# Shaping a nanobody against a helix and strand edge of HypA

The surface covered by this nanobody lies on HypA, a hydrogenase maturation factor from Legionella pneumophila, where a helix runs beside the exposed edge of a β-strand. Nothing here was measured: every structure and every effect on binding is a prediction.

Target sequence: MHELWLCKRIVEIIKQQATGNKCRKVKKIVLEIGQLVAVDKHALNFSFKVITQGTIAQNAELSIVEIPGEAICNSCQQIVPMKQYYDECLVCGNHSLTLTKGEELKVKSMVVE

Starting nanobody: EVQLVESGGGVVQPGGSLRLSCAASGFTVSTWILYWYRQAAGIERELIASILVSGTEVYVKSVKGRFTISRDNSENTMYLQMNSLRAEDTGLYYCATRPPSQPPSLGNLHWGQGTLVTVSS

Folding the sequences together gives this model.
Amino acid sequence: MHELWLCKRIVEIIKQQATGNKCRKVKKIVLEIGQLVAVDKHALNFSFKVITQGTIAQNAELSIVEIPGEAICNSCQQIVPMKQYYDECLVCGNHSLTLTKGEELKVKSMVVE
Amino acid sequence: EVQLVESGGGVVQPGGSLRLSCAASGFTVSTWILYWYRQAAGIERELIASILVSGTEVYVKSVKGRFTISRDNSENTMYLQMNSLRAEDTGLYYCATRPPSQPPSLGNLHWGQGTLVTVSS
């Protein structure tokens, strides 16, 4: 489901660019995907090829940047890594963490020519 | 009334850096689509970068890796950080904007006055 949602966002962005920019070709799309977000990269690549066929983004390079999970521990106030939901604070062992990074699911940038 | 005012242009040596600012009024920068265009002598005004309502940044190939578009909602201002400047970057730089509800056509853009960037030794 995340794969199809991302592809829908890509199509919306392409539509915003198509007319006002002299039909420029999209060469590269960069996605930011948080470490805690479950995305199948093979399914994403397949869906991307299908949905961009016949558009200005056909054959564009799809690049994924993973954003590491990071949280503030509510007990000790330290900034700690969080790789999975329910991880404990590596400093104090408390499980009460407020996630600050790692849930990104967005189109970061595009390159057009 | 929508107004855009560019600043930060100047003369710089090749390899140098400049930061252009586009102060906006009459709309909130986070809710409209924002653009940087440039125009060299004898050439049509060309799009070089944009930032969409979503925050997605769009670059033409010639500036990717050298230029970064950004916006600051608290200052209601858009920026263009230009690094590794080359002689061919010389031109008049314009900011422009449109609401996302209007079609992406040049006639729907609101324009600033332009700021001159000269890259020369």
């Amino acid at each position: 489901m995340h794969e199809l949602w991302l592809c829908k966002r890509i199509v919306e962005i392409i539509k915003q660019q198509a007319t006002g920019n002299k039909c420029r070709k999209v060469k590269k799309i960069v996605l930011e995907i948080g470490q805690l977000v479950a995305v199948d990269k093979h399914a994403l690549n397949f869906s991307f090829k299908v949905i961009t066929q016949g558009t200005i983004a056909q054959n564009a390079e799809l690049s994924i940047v993973e954003i590491p999970g990071e949280a503030i521990c509510n007990s000790c106030q330290q900034i700690v890594p969080m790789k999975q939901y329910y991880d404990e604070c590596l400093v104090c062992g408390n499980h009460s963490l407020t996630l600050t990074k790692g849930e990104e699911l967005k189109v970061k940038s595009m390159v057009v020519e | 009334e929508v107004q855009l005012v560019e600043s930060g242009g100047g003369v710089v040596q090749p390899g140098g850096s400049l930061r252009l600012s586009c102060a906006a009024s009459g709309f909130t920068v986070s809710t409209w689509i924002l653009y940087w265009y440039r125009q060299a002598a004898g050439i049509e005004r060309e799009l070089i970068a944009s930032i969409l309502v979503s925050g997605t940044e769009v670059y033409v190939k010639s500036v990717k890796g050298r230029f970064t578009i950004s916006r600051d909602n608290s200052e209601n201002t858009m920026y263009l950080q230009m690094n590794s400047l080359r002689a061919e970057d010389t031109g008049l730089y314009y900011c422009a904007t449109r609401p996302p509800s209007q079609p992406p056509s040049l006639g729907n853009l609101h324009w600033g006055q332009g700021t001159l960037v000269t890259v020369s030794s």

Residues are numbered sequentially along each chain, not by an antibody scheme. At the start, the binder's CDR2 paired with the target strand from V107 to V112 and leaned on helix residues I13 and Q17, while CDR3 reached target Q16 and G20. Each round made substitutions in the working design, meaning the best one so far, and was judged against it.

## CDR1 and the CDR2 strand

Round 1 tried W32Y in CDR1, where the tryptophan had no lasting contact with HypA. The substitution was predicted to leave binding about as it was, and was not kept. The tyrosine found no partner either, which probably explains the indifference, although binder L47 and E57 picked up packing against target T19 and S109, respectively.

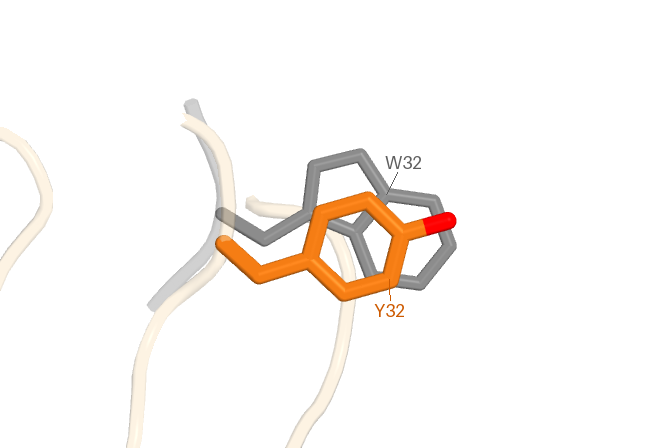
W32Y, with no target residue near enough to draw; close-ups show the old side chain in gray, the new one in orange and target residues in blue. Dashes in these pictures mark polar contacts in a single prediction; the text follows the consensus of the predictions, so the two can differ.

Round 2 combined E57T and V58I. Binder E57 made backbone hydrogen bonds with target K108 and M110, plus a salt bridge to K108, while V58 rested on target Q17 and V112. The predicted consequence for complex formation was a large loss, and the variant could not be placed reliably. Threonine cannot form that salt bridge, a plausible cause, but neither substitution was tested alone.

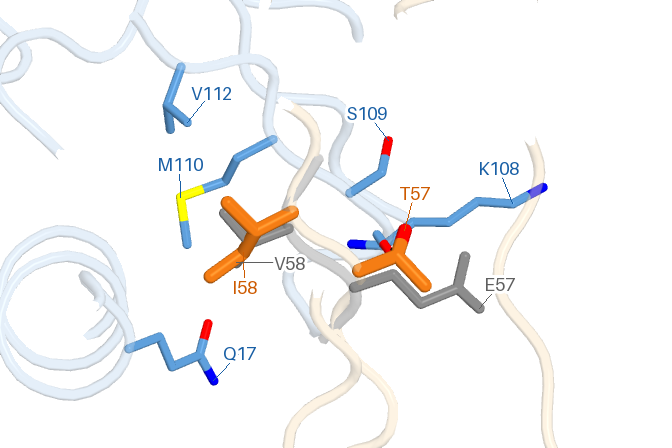
E57T and V58I with target Q17, K108, S109, M110 and V112.

Round 3 introduced S54R and Y59V. Binder S54 grazed target R9 and I13, and Y59 paired through its backbone with target M110 and V112. What followed was looser predicted binding. V59 kept the backbone bonds and packed against target V111, but R54 lay against the like-charged target R9, and the salt bridge from binder E57 to K108 disappeared. Repulsion may have outweighed the packing gained here and elsewhere.

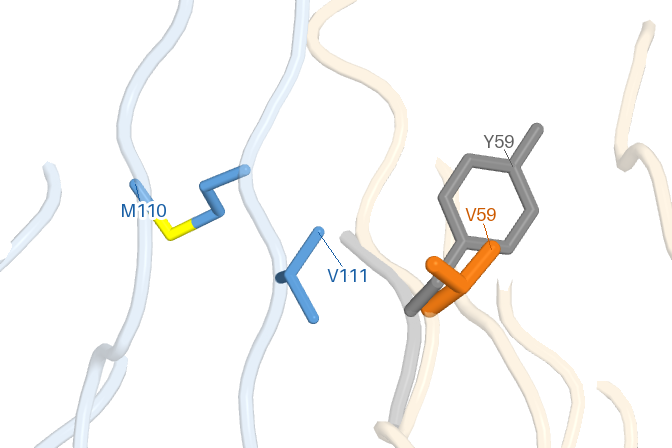
Y59V beside target M110 and V111.

## Around the target helix

Round 4 paired S54G, at the serine skimming target R9 and I13, with P99R, at a CDR3 proline that had no stable contact. The modelled interaction gained strength over the working design, and both substitutions were carried forward. G54 only brushed target R9 and R99 engaged nothing steadily, so the contacts do not explain the gain. Glycine may have let the CDR2 turn adopt an easier shape.

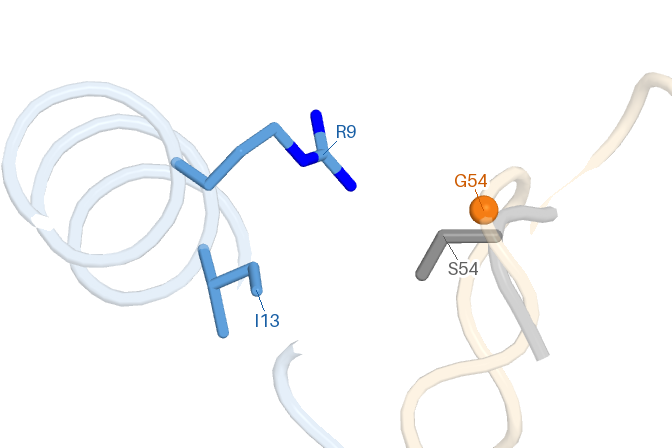
S54G near target R9 and I13.

Round 5 tested S50N, at a serine in marginal contact with target Q17. With the asparagine, predicted binding held about steady, so the serine stayed. N50 hardly reached Q17 either. Hydrogen bonds appeared from binder Y35 to target T19 and from binder R98 to target Q16, without evident benefit.

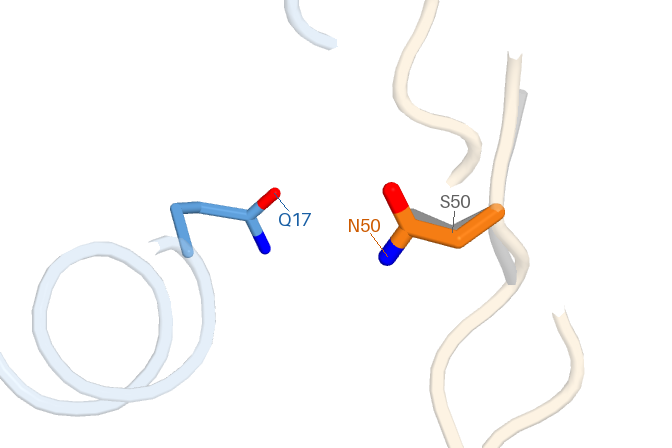
S50N next to target Q17.

Round 6 made T56K and P104L. Binder T56 nestled among target I13, V107 and S109 and hydrogen-bonded to the V107 backbone; P104 touched target A18 and shared a backbone bond with G20. The pair was predicted to weaken binding greatly, leaving no dependable docking arrangement. A long, charged lysine probably fits poorly where a compact threonine supplied both packing and a hydrogen bond, though P104L may have contributed.

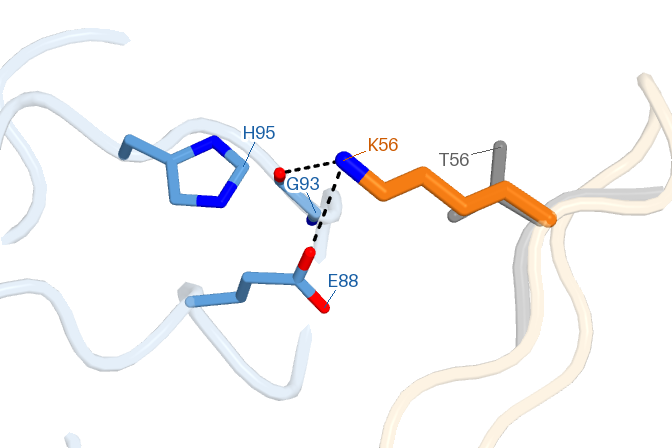
T56K, with the earlier binder overlaid on the variant's pose, near target E88, G93 and H95.

Round 7 brought Y59F, at the residue paired with target M110 and V112, and P104Q, at the proline against target A18 and G20. The computed effect on the complex was negligible, and neither was adopted. F59 preserved the strand pairing, suggesting that the tyrosine hydroxyl was dispensable. Q104 lay on target G20 and made backbone bonds with T19 and N21, while binder E44 gained a salt bridge to target K22. This looked like an exchange of roughly equivalent contacts.

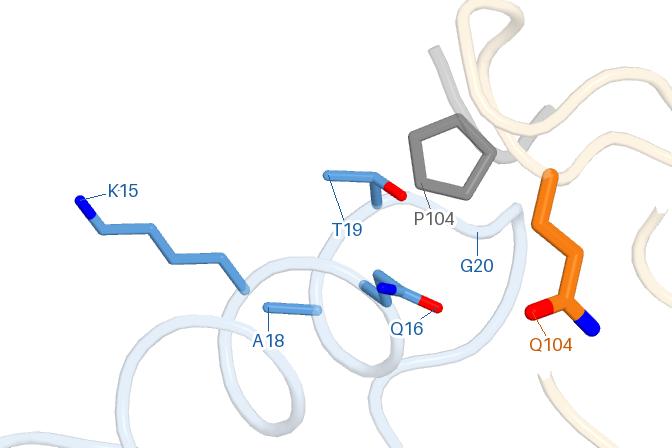
P104Q with target K15, Q16, A18, T19 and G20.

## Between helix and strand, and across to CDR3

Round 8 combined V58I, R98S and P104Y. In the working design, V58 touched target Q17, M110 and V112, R98 hydrogen-bonded to the backbone of target Q16, and P104 met target A18 and G20. Introducing the three gave tighter predicted binding, and this became the working design.

I58 kept the same neighbours, S98 had no persistent contact, and Y104 lay against target G20 and N21. Binder L47 also reached N21, and binder K61 formed a salt bridge with target E113. The arginine's hydrogen bond was apparently expendable, but this round alone could not apportion the credit.

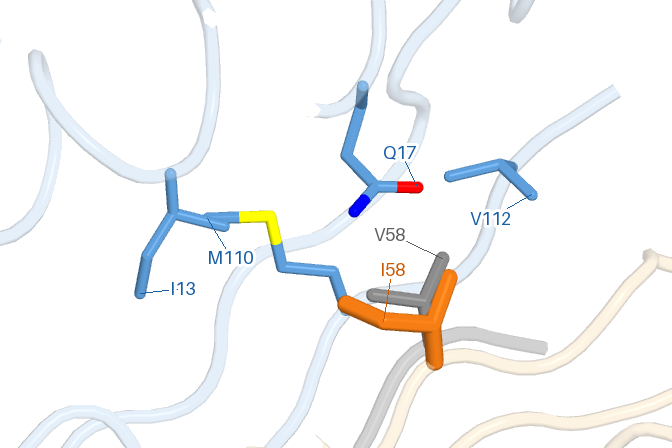
V58I among target I13, Q17, M110 and V112.

Round 9 applied the reversions I58V and Y104P, removing the isoleucine on target Q17, M110 and V112 and the tyrosine on G20 and N21. The variant's modelled interaction roughly kept the strength of the working design, which stayed in place. V58 lost target M110, P104 touched only G20, and the salt bridge from binder K61 to target E113 gave way to one from binder E44 to target K22. Since only R98S remained from round 8, it probably supplied much of that gain.

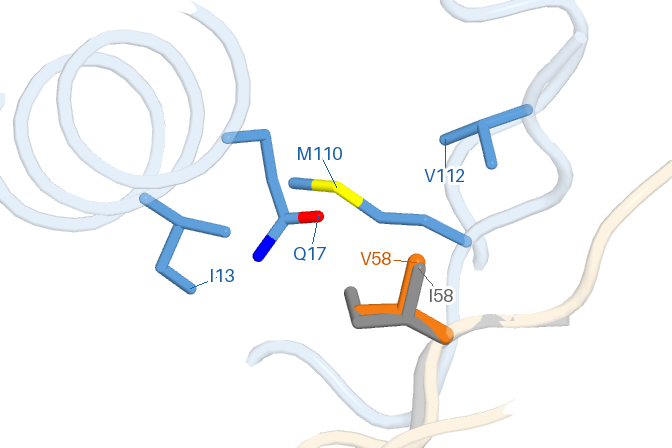
I58V among target I13, Q17, M110 and V112.

Round 10 tried G55Y, T56R and Y59W. Binder G55 was just within reach of target K108, T56 sat among I13, V107 and S109, and Y59 paired with M110 and V112. With these substitutions, predicted binding weakened sharply, and no trustworthy pose emerged. Three larger side chains may have crowded CDR2 away from the target strand.

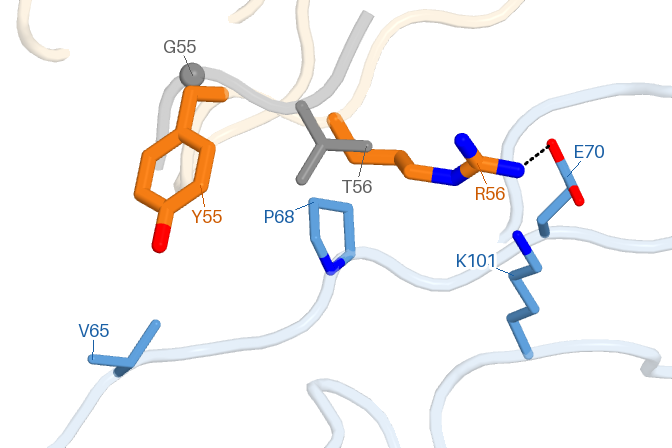
T56R and G55Y, with the earlier binder overlaid on the variant's pose, near target V65, P68, E70 and K101.

Round 11 made I58T and Y59K, changing the side chain on target Q17, M110 and V112 and its backbone-paired neighbour. These substitutions were predicted to weaken binding severely, and the binder's placement became uncertain. Threonine would put a hydroxyl against the greasy M110 and V112, a likely penalty, although the lysine's share is unknown.

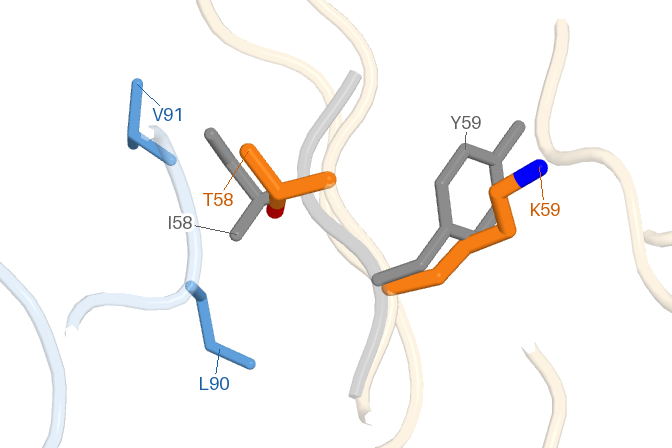
I58T and Y59K, with the earlier binder overlaid on the variant's pose, near target L90 and V91.

Round 12 tested R99P alone, restoring proline where the arginine had no steady partner. The predicted consequence for the complex was a gain, and the substitution was kept. P99 made no lasting contact itself, but binder P103 and Y104 now packed against target Q16, and Y104 hydrogen-bonded to Q17. Binder L47 left target N21, and K61 lost its bridge to target E113.

Proline restricts the backbone, so it may have held CDR3 in a shape that presented its neighbours to the helix. The result also pointed to S54G as the useful half of round 4, though the loop had changed since then.

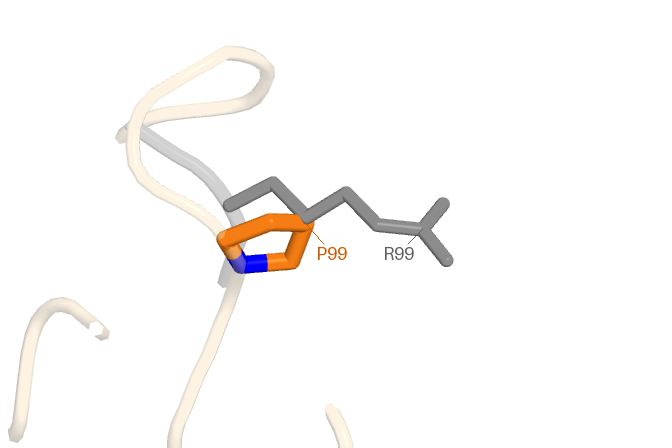
R99P, with no target residue close enough to be shown.

Round 13 returned to Y104P, with the tyrosine now covering target Q16, Q17, G20 and N21 and hydrogen-bonding to Q17. Putting proline there gave looser predicted binding, so the tyrosine stayed. P104 reached only G20, binder P103 came off target Q16, and I58 came off target M110. Removing this tyrosine alongside I58V had made little difference in round 9, so its value seemed to depend on the loop shape that came with P99.

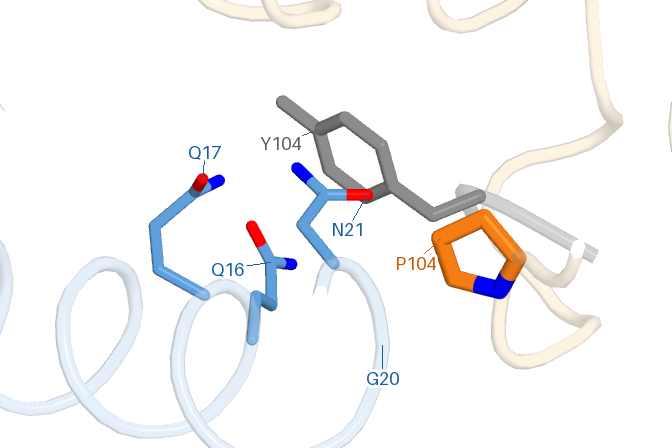
Y104P with target Q16, Q17, G20 and N21.

Round 14 combined W32R, I58T and Y104P. Binder W32 had no regular contact, I58 sat on target Q17, M110 and V112, and Y104 covered the end of the target helix. The computed interaction lost a great deal of strength against the working design, with no credible pose to inspect. Y104P had already been costly alone, and a polar residue at 58 probably compounded that; an effect of W32R could not be excluded.

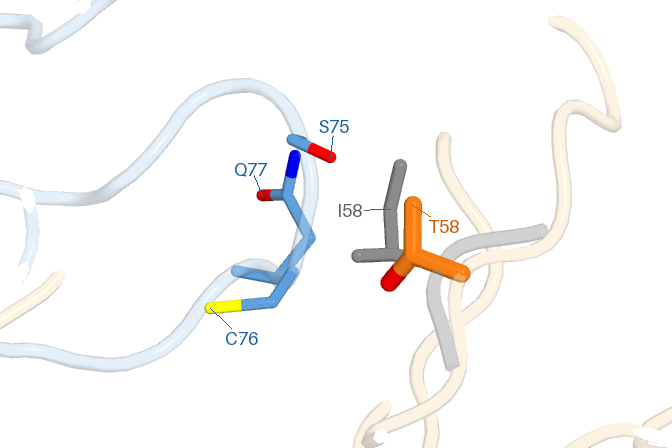
I58T, with the earlier binder overlaid on the variant's pose, near target S75, C76 and Q77.

## Side chains along CDR2

Round 15 introduced L52Q, I58L and Y59V. Binder L52 leaned on target I13, I58 bridged Q17, M110 and V112, and Y59 paired with the target strand. With all three, predicted binding fell steeply, and the modelled complex was unreliable. Making position 52 polar while changing the branching at 58 may have spoiled the hydrophobic fit, but the individual effects were not separated.

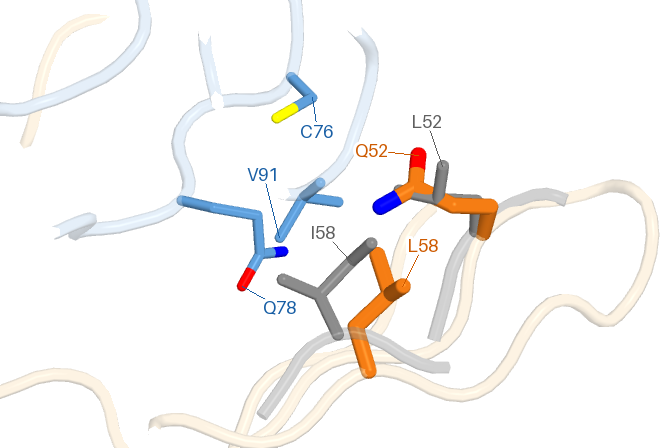
I58L and L52Q, with the earlier binder overlaid on the variant's pose, near target C76, Q78 and V91.

Round 16 made T56Y, E57V and Y59L. The old residues supplied, respectively, packing on target I13, V107 and S109, the K108 salt bridge, and backbone bonds to M110 and V112. The set was predicted to weaken binding drastically, and no well-defined complex formed. Extra bulk at 56 and the missing negative charge at 57 were both plausible causes.

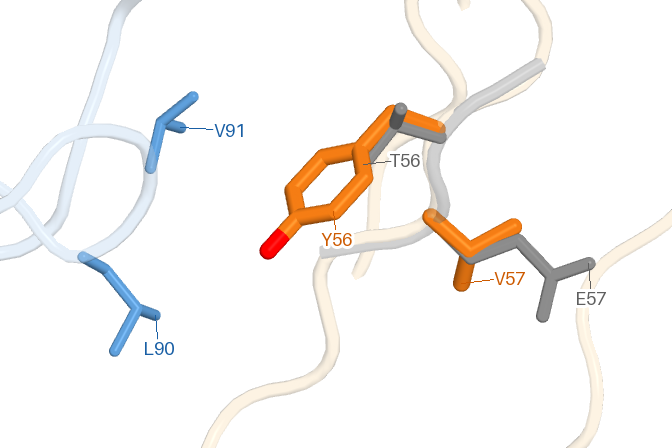
T56Y and E57V, with the earlier binder overlaid on the variant's pose, near target L90 and V91.

Round 17 isolated Y59L, at the tyrosine whose backbone bonded to target M110 and V112. It made no appreciable difference to predicted complex formation and was not retained. L59 kept those bonds, and binder K61 regained its salt bridge to target E113. Position 59 appeared to work mainly through its backbone, which made T56Y and E57V the likelier culprits in round 16.

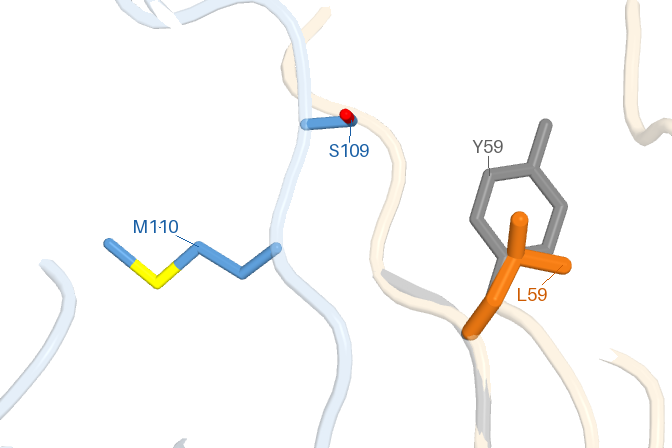
Y59L beside target S109 and M110.

Round 18 paired G55Q, at the glycine brushing target K108, with T56Y, at the threonine tucked against I13, V107 and S109. The result was far looser predicted binding, without a convincing pose. Tyrosine is probably too long to reproduce threonine's hydrogen bond to the V107 backbone, and losing the glycine may also have strained the turn.

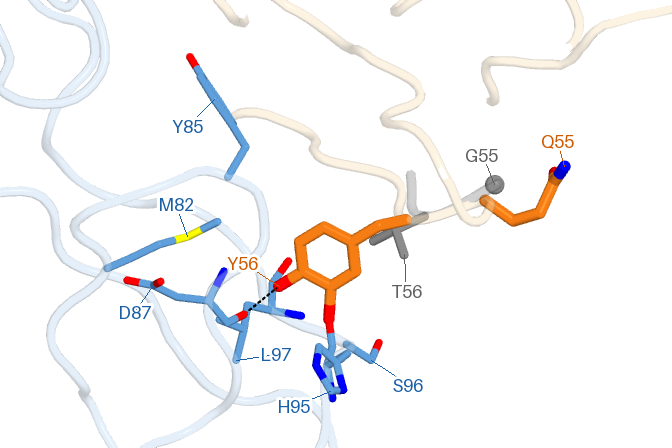
T56Y and G55Q, with the earlier binder overlaid on the variant's pose, near target M82, Y85, D87, H95, S96 and L97.

## The whole interface

The best design overall came from round 12 and was predicted to bind far better than the start. It carried S54G, V58I, R98S and P104Y, with position 99 back at its original proline.

Final nanobody: EVQLVESGGGVVQPGGSLRLSCAASGFTVSTWILYWYRQAAGIERELIASILVGGTEIYVKSVKGRFTISRDNSENTMYLQMNSLRAEDTGLYYCATSPPSQPYSLGNLHWGQGTLVTVSS

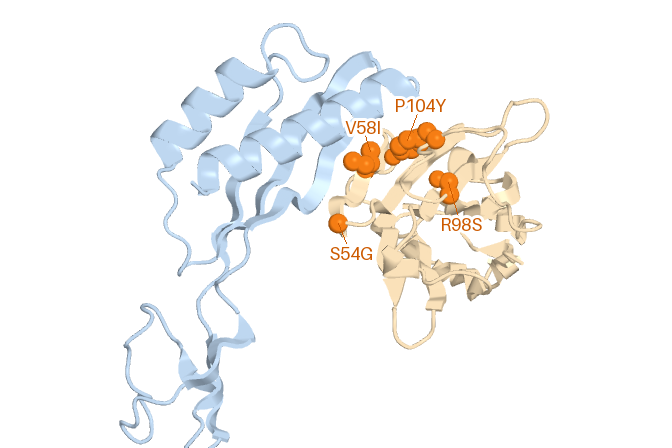
The final complex, with HypA in pale blue, the binder in pale orange and the side chains that differ from the start as orange spheres.

The predictions favor a binder that pairs with HypA's strand edge through the backbones of binder residues 57, 59 and 61. Around that pairing they favor a compact threonine at 56, glutamate at 57 opposite target K108, leucine at 52 on target I13, and isoleucine or valine at 58 between helix and strand. Position 59 is more forgiving, accepting tyrosine, phenylalanine or leucine. Near the helix, they favor glycine at 54, serine over arginine at 98, and proline at 99 together with tyrosine at 104, which covers target Q16, Q17, G20 and N21.

They argue against bulky residues at binder positions 55 and 56, polar ones at 52 and 58, loss of the acid at 57, and a positive charge at 54 beside target R9. Those warnings all came from combined substitutions, so they apply more firmly to CDR2 as a whole than to any one position.